# Editing a nanobody against a bacterial DNA-binding protein

The target is a DNA-binding protein from Nitrobacteraceae.

Target sequence: MDAATTPLNALPETLAGRLTLGAIARLDPETLLHEHEAAEVLLHSKRTLERWRSLGKGPKAKKIGARRVAYTVGAVLEFAGVAA

Starting nanobody, numbered sequentially like the target: EVQLQASGGGLVQAGGSLRLSCAASGRTDIITAMAWFRQAPGKEREFVTAINLISGKTSYTDSVKGRFTISRDNAKNTVYLEMNSLKPEDTAVYYCATRVGGPWKGVTRESEYDYWGQGTQVTVSS

Predicted starting complex, target first:
């Protein structure tokens, strides 16, 4: 049964209510974000990220299951233009 | 998918000012940057300025820094280009363009833009 959602990485509790570009910039660039977390950081909807991906656009995604993707912190920062 | 309407061009004397607008419609939820390019007669189209619709970050080509300002109105899906201290060498057709996705790093490259407006003529007389 592969339909179940698998947690990626637990974010620090101090980030749960303040998931922003600045906040994730302090995390390890390889830290994985759920798609909804990446959407929150980018101030867009999950639906928008899905549309970008269907067009071959958006932050580079990693497949983590048959129908699930994740995004590294590094990929999101690079996409948004804030990576150092 | 995305339609762009540029406006605000015209004839102005050197030292004058103009404000261009670029209104986006359609699937505007997917665009990530808006930019202005310009093409003078006999020249290749060149990057002028862009704004990052995620971060608000801006980029300007050197020849317009301090004279041109790009801004956005998120509620109207519109960007503006305030052009001050205009020079005859600013004479060109100004095109607005948008991109769907793509990293900010490529924002100056014409080939990275997915949708284009028809352009608006700016003529600066001496």

All structures and outcomes here are computed predictions, untested in the laboratory.

## 1. What do T32Y and D114Y do?

The binder's Thr32, in CDR1, rests against target Trp52 and Phe79, while Asp114, in CDR3, forms a salt bridge with target Lys57. With tyrosine at both positions, the predicted effect is negative, and the starting design remains the parent sequence.

The variant has no reliable placement on the target. A bulky ring at 32 may crowd its aromatic neighbours, and a neutral residue at 114 cannot keep the charge pair.

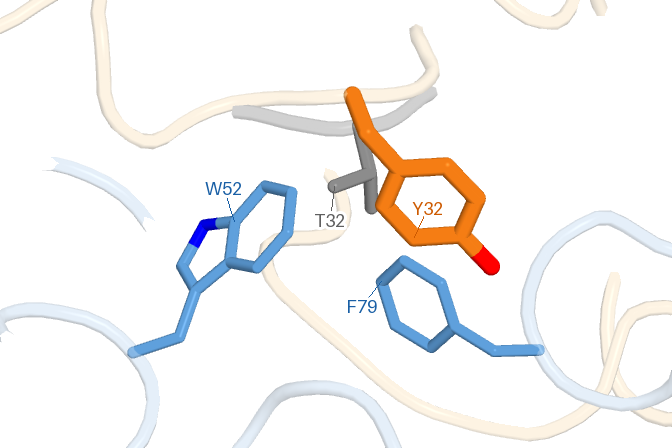
T32Y is overlaid on the parent's pose, with the old side chain gray, the new one orange, and target Trp52 and Phe79 blue. Here and below, any dashes link polar atoms that lie close in one sampled model; some don't hold up in repeat predictions, and the text doesn't count them.

## 2. How do I30L and N52Y fare?

Ile30 in CDR1 makes a backbone hydrogen bond to target Trp52, and Asn52 in CDR2 hydrogen-bonds to the backbone of target Ala80. The modelled interface improves greatly, and this variant becomes the parent sequence.

Leu30 keeps the backbone bond and adds packing against target Arg51 and Trp52. The binder's Tyr52 bonds to the backbone of target Phe79 and lies against Phe79 and Ala80. Elsewhere, binder Ile54 gains contact with target Ala80, and binder Pro103 with target Phe79. Added packing alongside hydrogen bonding probably explains the gain, though neither edit can be credited alone.

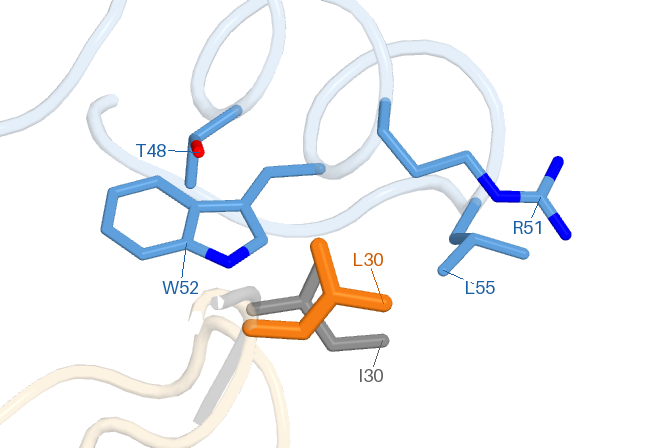
I30L is shown with target Thr48, Arg51, Trp52 and Leu55.

## 3. What follows from I54L and G101Q?

Ile54 in CDR2 sits against target Phe79 and Ala80, and Gly101 in CDR3 shares a main-chain hydrogen bond with target Gly58. The variant is far inferior by the score.

No dependable complex emerges. Leucine moves the branch point of a packed side chain, while glutamine adds bulk where the backbones meet, so either could spoil the fit.

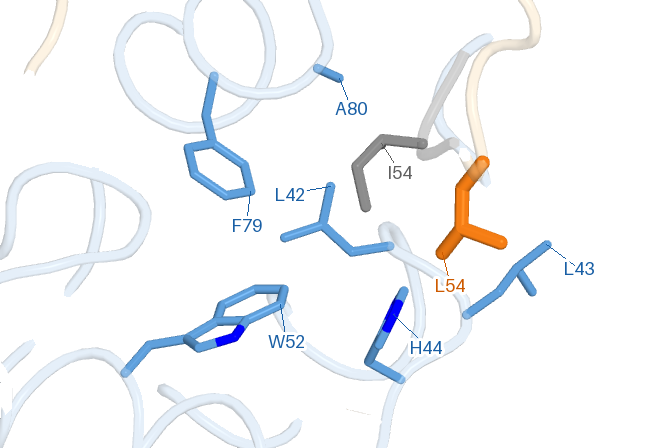
I54L is overlaid on the parent's pose near target Leu42, His44, Phe79 and Ala80.

## 4. What about L30V and G101A?

The binder's Leu30 leans on target Arg51 and Trp52, and its Gly101 bonds to target Gly58. Although each edit amounts to a single carbon, the pair is predicted to be very damaging.

The binding geometry becomes uncertain. Valine may fall short of the surface leucine covers, and even a methyl group at 101 might disturb the close approach of the backbones.

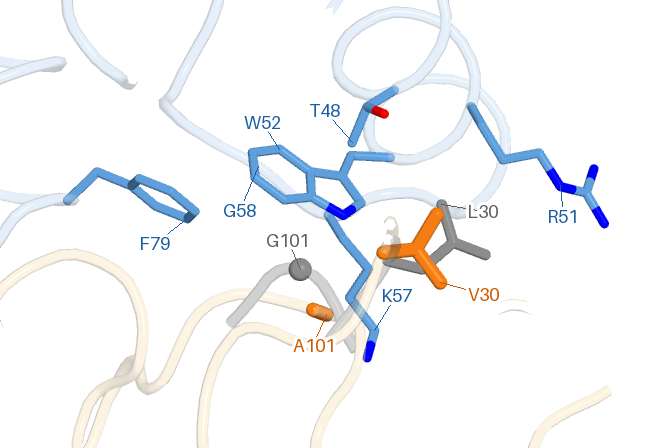
G101A and L30V are overlaid on the parent's pose beside target Arg51, Trp52, Lys57 and Gly58.

## 5. Where do L30G and Y52T lead?

These edits shrink binder Leu30, which contacts target Arg51 and Trp52, and binder Tyr52, which contacts target Phe79 and Ala80. The modelled interface deteriorates sharply.

The nanobody cannot be positioned with confidence. Lost packing is a likely cause, since glycine has no side chain to offer and threonine lacks tyrosine's ring and reach.

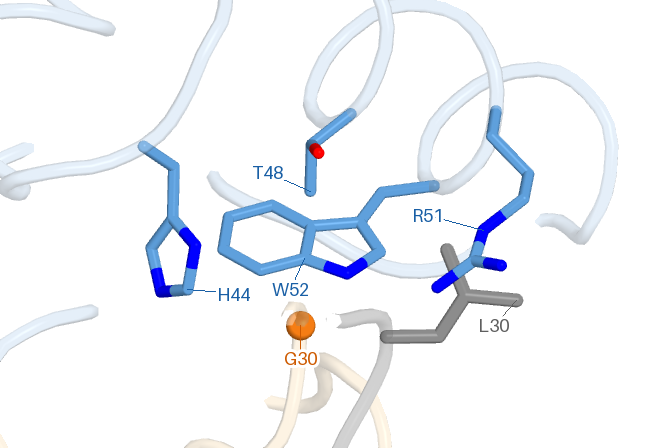
L30G appears with target His44, Thr48, Arg51 and Trp52.

## 6. What happens with I54V and G102Q?

Binder Ile54 presses on target Phe79 and Ala80, whereas Gly102 in CDR3 only grazes that phenylalanine. The predicted effect is strongly negative.

There is no trustworthy arrangement to inspect. Valine may leave a gap at 54, or glutamine may restrict a loop shape that glycine allows.

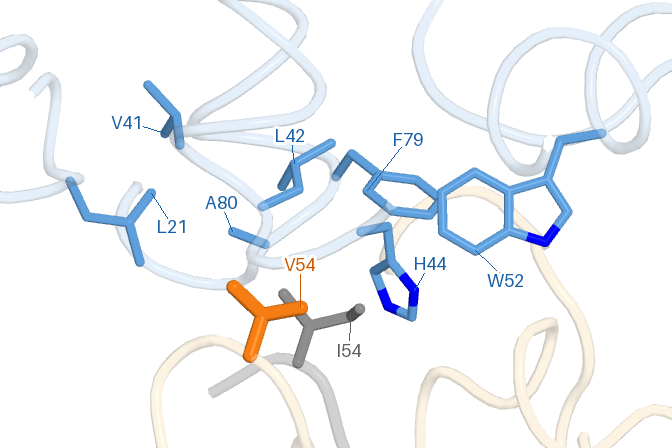
I54V is drawn among target Leu42, His44, Phe79 and Ala80.

## 7. How do Y52F and I54Y compare with the parent sequence?

Y52F removes the hydroxyl from the binder tyrosine that bonds to the backbone of target Phe79. I54Y replaces the isoleucine beside target Phe79 and Ala80 with an aromatic residue. By the score, the variant is much inferior.

Binder Phe52 still meets target Ala80 but loses the bond and the packing with Phe79. Binder Tyr54 touches target Leu42, His44 and Phe79 and hydrogen-bonds to His44, while Trp104 in CDR3 loses contact with target Gly81. The new interactions apparently cannot offset the losses along target residues 79 to 81.

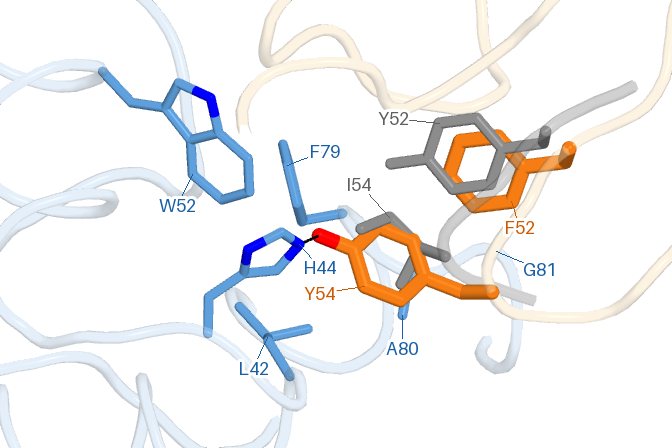
I54Y and Y52F are shown with target Leu42, His44, Phe79, Ala80 and Gly81.

## 8. What comes of pairing T32Y with I54L?

Binder Thr32 touches target Trp52 and Phe79, and binder Ile54 touches target Phe79 and Ala80. Editing both is predicted to be highly damaging.

No clear binding mode results. Both edits reshape the surface facing target Phe79, which may have little room for adjustment.

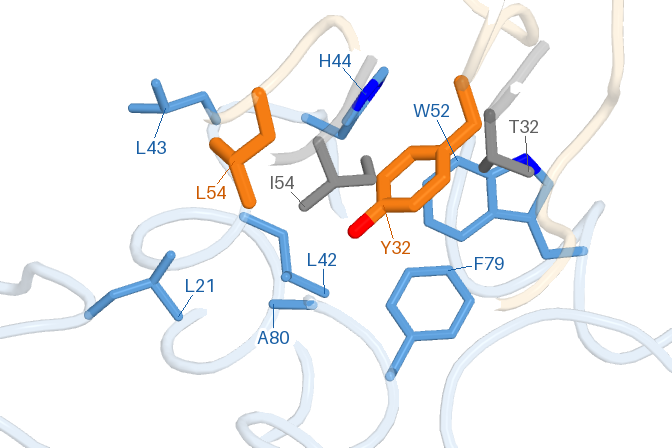
I54L and T32Y appear beside target Leu42, Trp52, Phe79 and Ala80.

## 9. What is the effect of I54Q and P103V?

Ile54 in CDR2 and Pro103 in CDR3 both lie against target Phe79, with the isoleucine also reaching Ala80. The modelled interface deteriorates severely.

The new contacts cannot be read reliably. Glutamine brings a polar amide to a nonpolar patch, and removing proline may loosen CDR3.

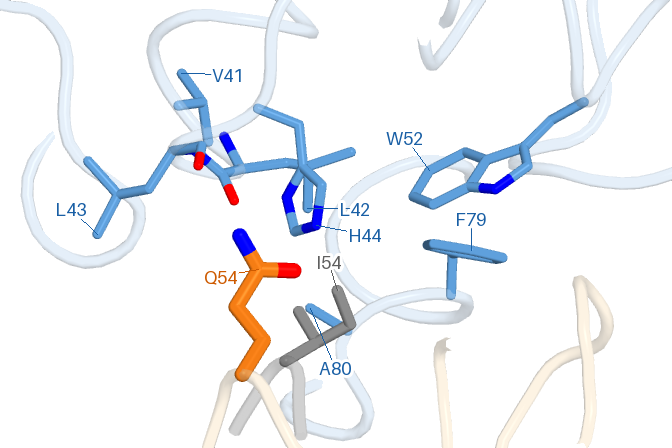
I54Q is overlaid on the parent's pose among target Leu42, His44, Phe79 and Ala80.

## 10. How does the design respond to Y52N and D114I?

Binder Tyr52, which engages target Phe79 and Ala80, returns to asparagine, and binder Asp114, the partner of target Lys57, becomes isoleucine. The variant scores as far inferior.

Its position on the target is unresolved. The starting design has a defined interface with Asn52, so losing the salt bridge may add to the cost of losing the ring.

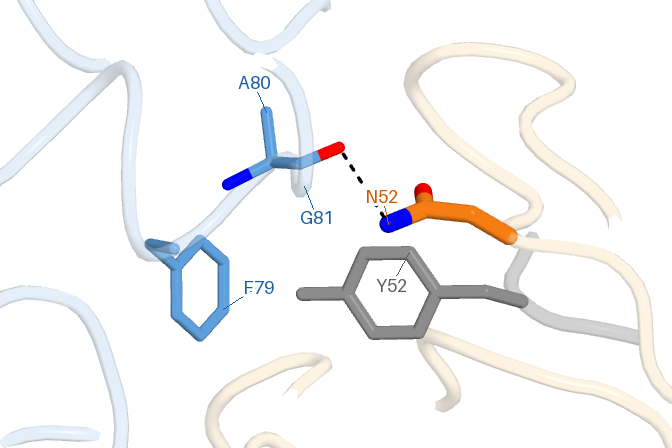
Y52N is shown beside target Phe79, Ala80 and Gly81.

## 11. What do D29I and G101S bring?

Asp29 in CDR1 hydrogen-bonds to target Thr48, and binder Gly101 pairs with the backbone of target Gly58. The predicted effect is large and negative.

No convincing complex forms in the prediction. Isoleucine's side chain cannot accept a hydrogen bond, and serine, like alanine and glutamine, may not fit where glycine does.

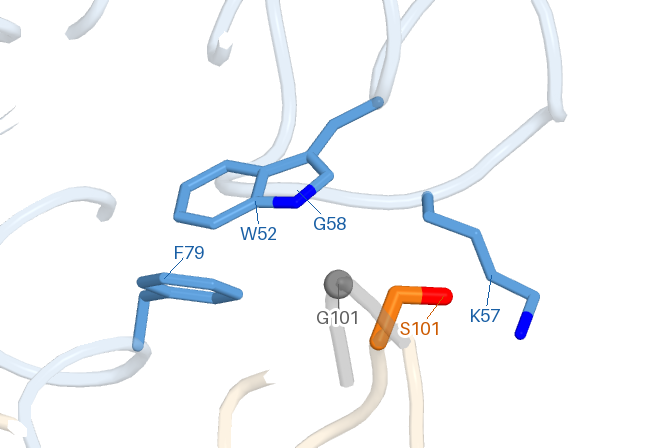
G101S is overlaid on the parent's pose with target Trp52, Lys57, Gly58 and Phe79.

## 12. How do S55G and R99L play out?

Ser55 in CDR2 only brushes target Ala80, and Arg99 in CDR3 has no consistent contact with the target. The pair is predicted to be advantageous, and both edits join the parent sequence.

Neither new residue holds a steady contact. However, binder Asp29 gains a backbone hydrogen bond to target His44, and binder Ile54 trades packing against target Ala80 for His44. The loops may settle differently, but the edited residues' own contacts do not explain the gain or show which edit matters.

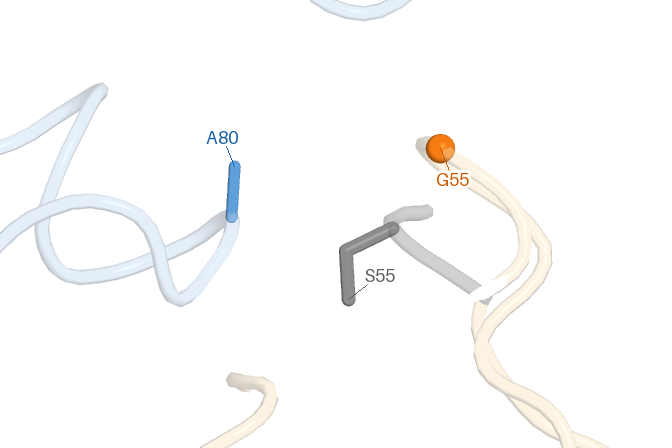
S55G is drawn with target Ala80.

## 13. What results from I31V and G101N?

Ile31 in CDR1 lightly touches target His44, while binder Gly101 bonds to target Gly58. The modelled interface deteriorates greatly.

The variant finds no well-defined placement. Every replacement of Gly101 has coincided with such a result, suggesting that the loop needs glycine's small size or backbone freedom, although each came with a second edit.

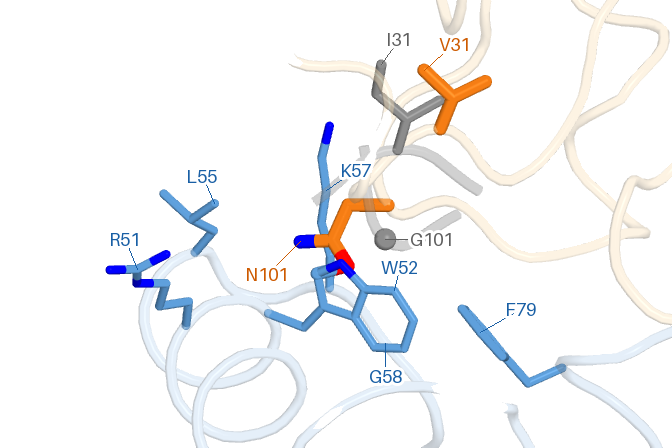
G101N and I31V appear with target Trp52, Lys57, Gly58 and Phe79.

## 14. What changes with Y52I and P103D?

In the current parent sequence, Tyr52 bonds to the backbone of target Phe79 and rests on Ala80, and binder Pro103 lies against Phe79. The edits are predicted to be severely damaging.

Binder Ile52 scarcely reaches target Ala80, though binder Asp103 still contacts Phe79. Binder Lys105 gains a salt bridge with target Glu78, but target Phe79 loses its packing with binder Ile54 and its main-chain bond with binder Trp104. The hold on Phe79 seems to matter more than the added charge pair.

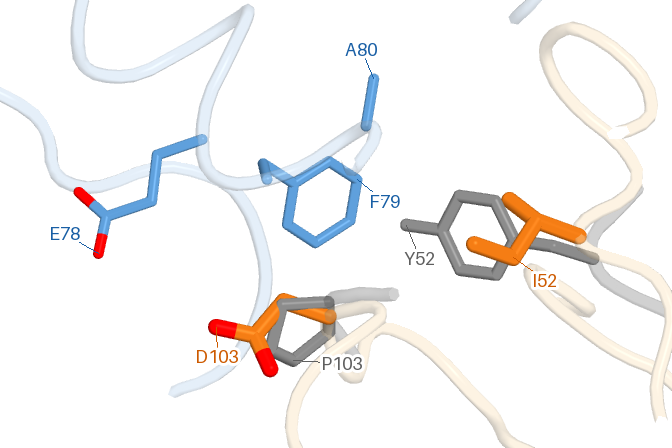
Y52I and P103D are shown with target Glu78, Phe79 and Ala80.

## 15. What do D29Q and T32I do together?

Binder Asp29 hydrogen-bonds to target His44 and Thr48, and binder Thr32 nestles against target Trp52 and Phe79. The predicted effect is strongly negative.

The docking is too uncertain to interpret. Glutamine may be too long for aspartate's bonding geometry, and isoleucine, like tyrosine, may be too large at 32.

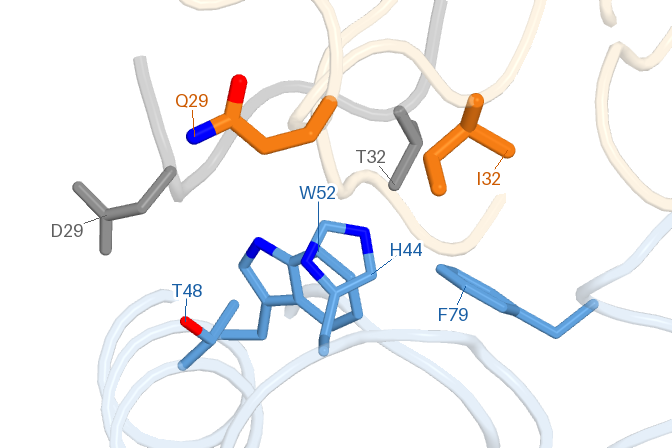
T32I and D29Q are drawn with target His44, Thr48, Trp52 and Phe79.

## 16. What if D29Q accompanies I54L?

The parent's Asp29 bonds to target His44 and Thr48, and its Ile54 now fits against target Leu42, His44 and Phe79. This variant is inferior by the score.

Binder Gln29 merely skims its former partners, and of the packing at 54, leucine retains only target Leu42. Both losses plausibly contribute, suggesting that shape matters even between chemically similar residues.

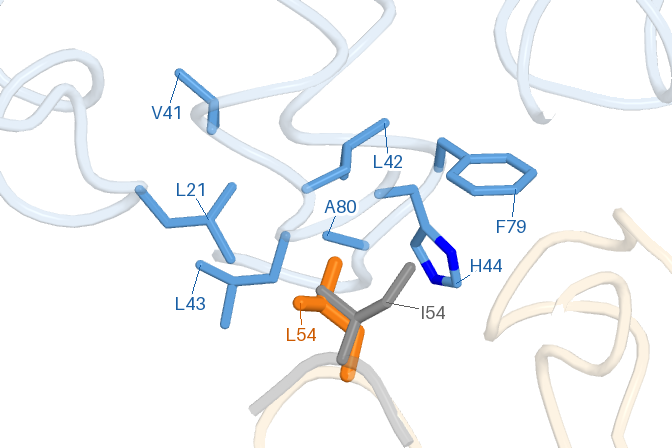
I54L is shown among target Leu42, His44, Phe79 and Ala80.

## What does this target want from a binder?

The best design is variant 12, which carries I30L, N52Y, S55G and R99L and is predicted to be far superior to the start.

Its sequence: EVQLQASGGGLVQAGGSLRLSCAASGRTDLITAMAWFRQAPGKEREFVTAIYLIGGKTSYTDSVKGRFTISRDNAKNTVYLEMNSLKPEDTAVYYCATLVGGPWKGVTRESEYDYWGQGTQVTVSS

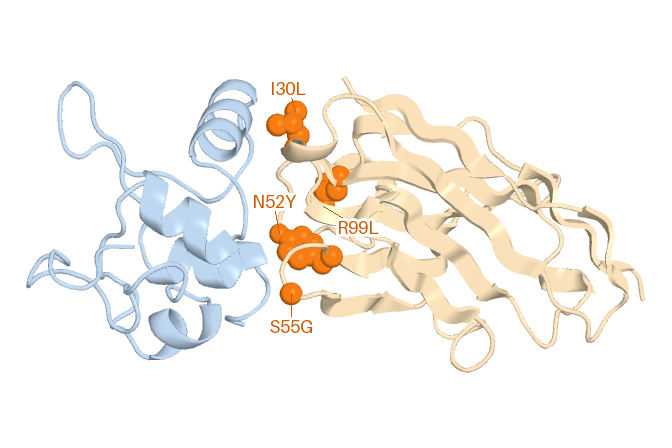
The whole final complex shows the target in pale blue and the binder in pale orange, with side chains that differ from the start as orange spheres.

The predictions favor close packing around target Trp52 and Phe79. On the binder, that means leucine at 30, a compact threonine at 32, tyrosine at 52 for both packing and hydrogen bonding, isoleucine at 54 and proline at 103. Gly55 and Leu99 are favored as a pair, probably indirectly.

They also favor keeping the surrounding polar anchors: binder Asp29 with target His44 and Thr48, binder Asp114 with target Lys57, and the main-chain bonds from binder Gly101 and Trp104 to target Gly58 and Phe79, respectively.

Because edits always came in pairs, preferences at single positions are inferences. Within that limit, the predictions argue against adding side chains at 101 or 102, enlarging 32, shrinking 30, replacing Tyr52, Ile54 or Pro103, and giving up the aspartates at 29 and 114.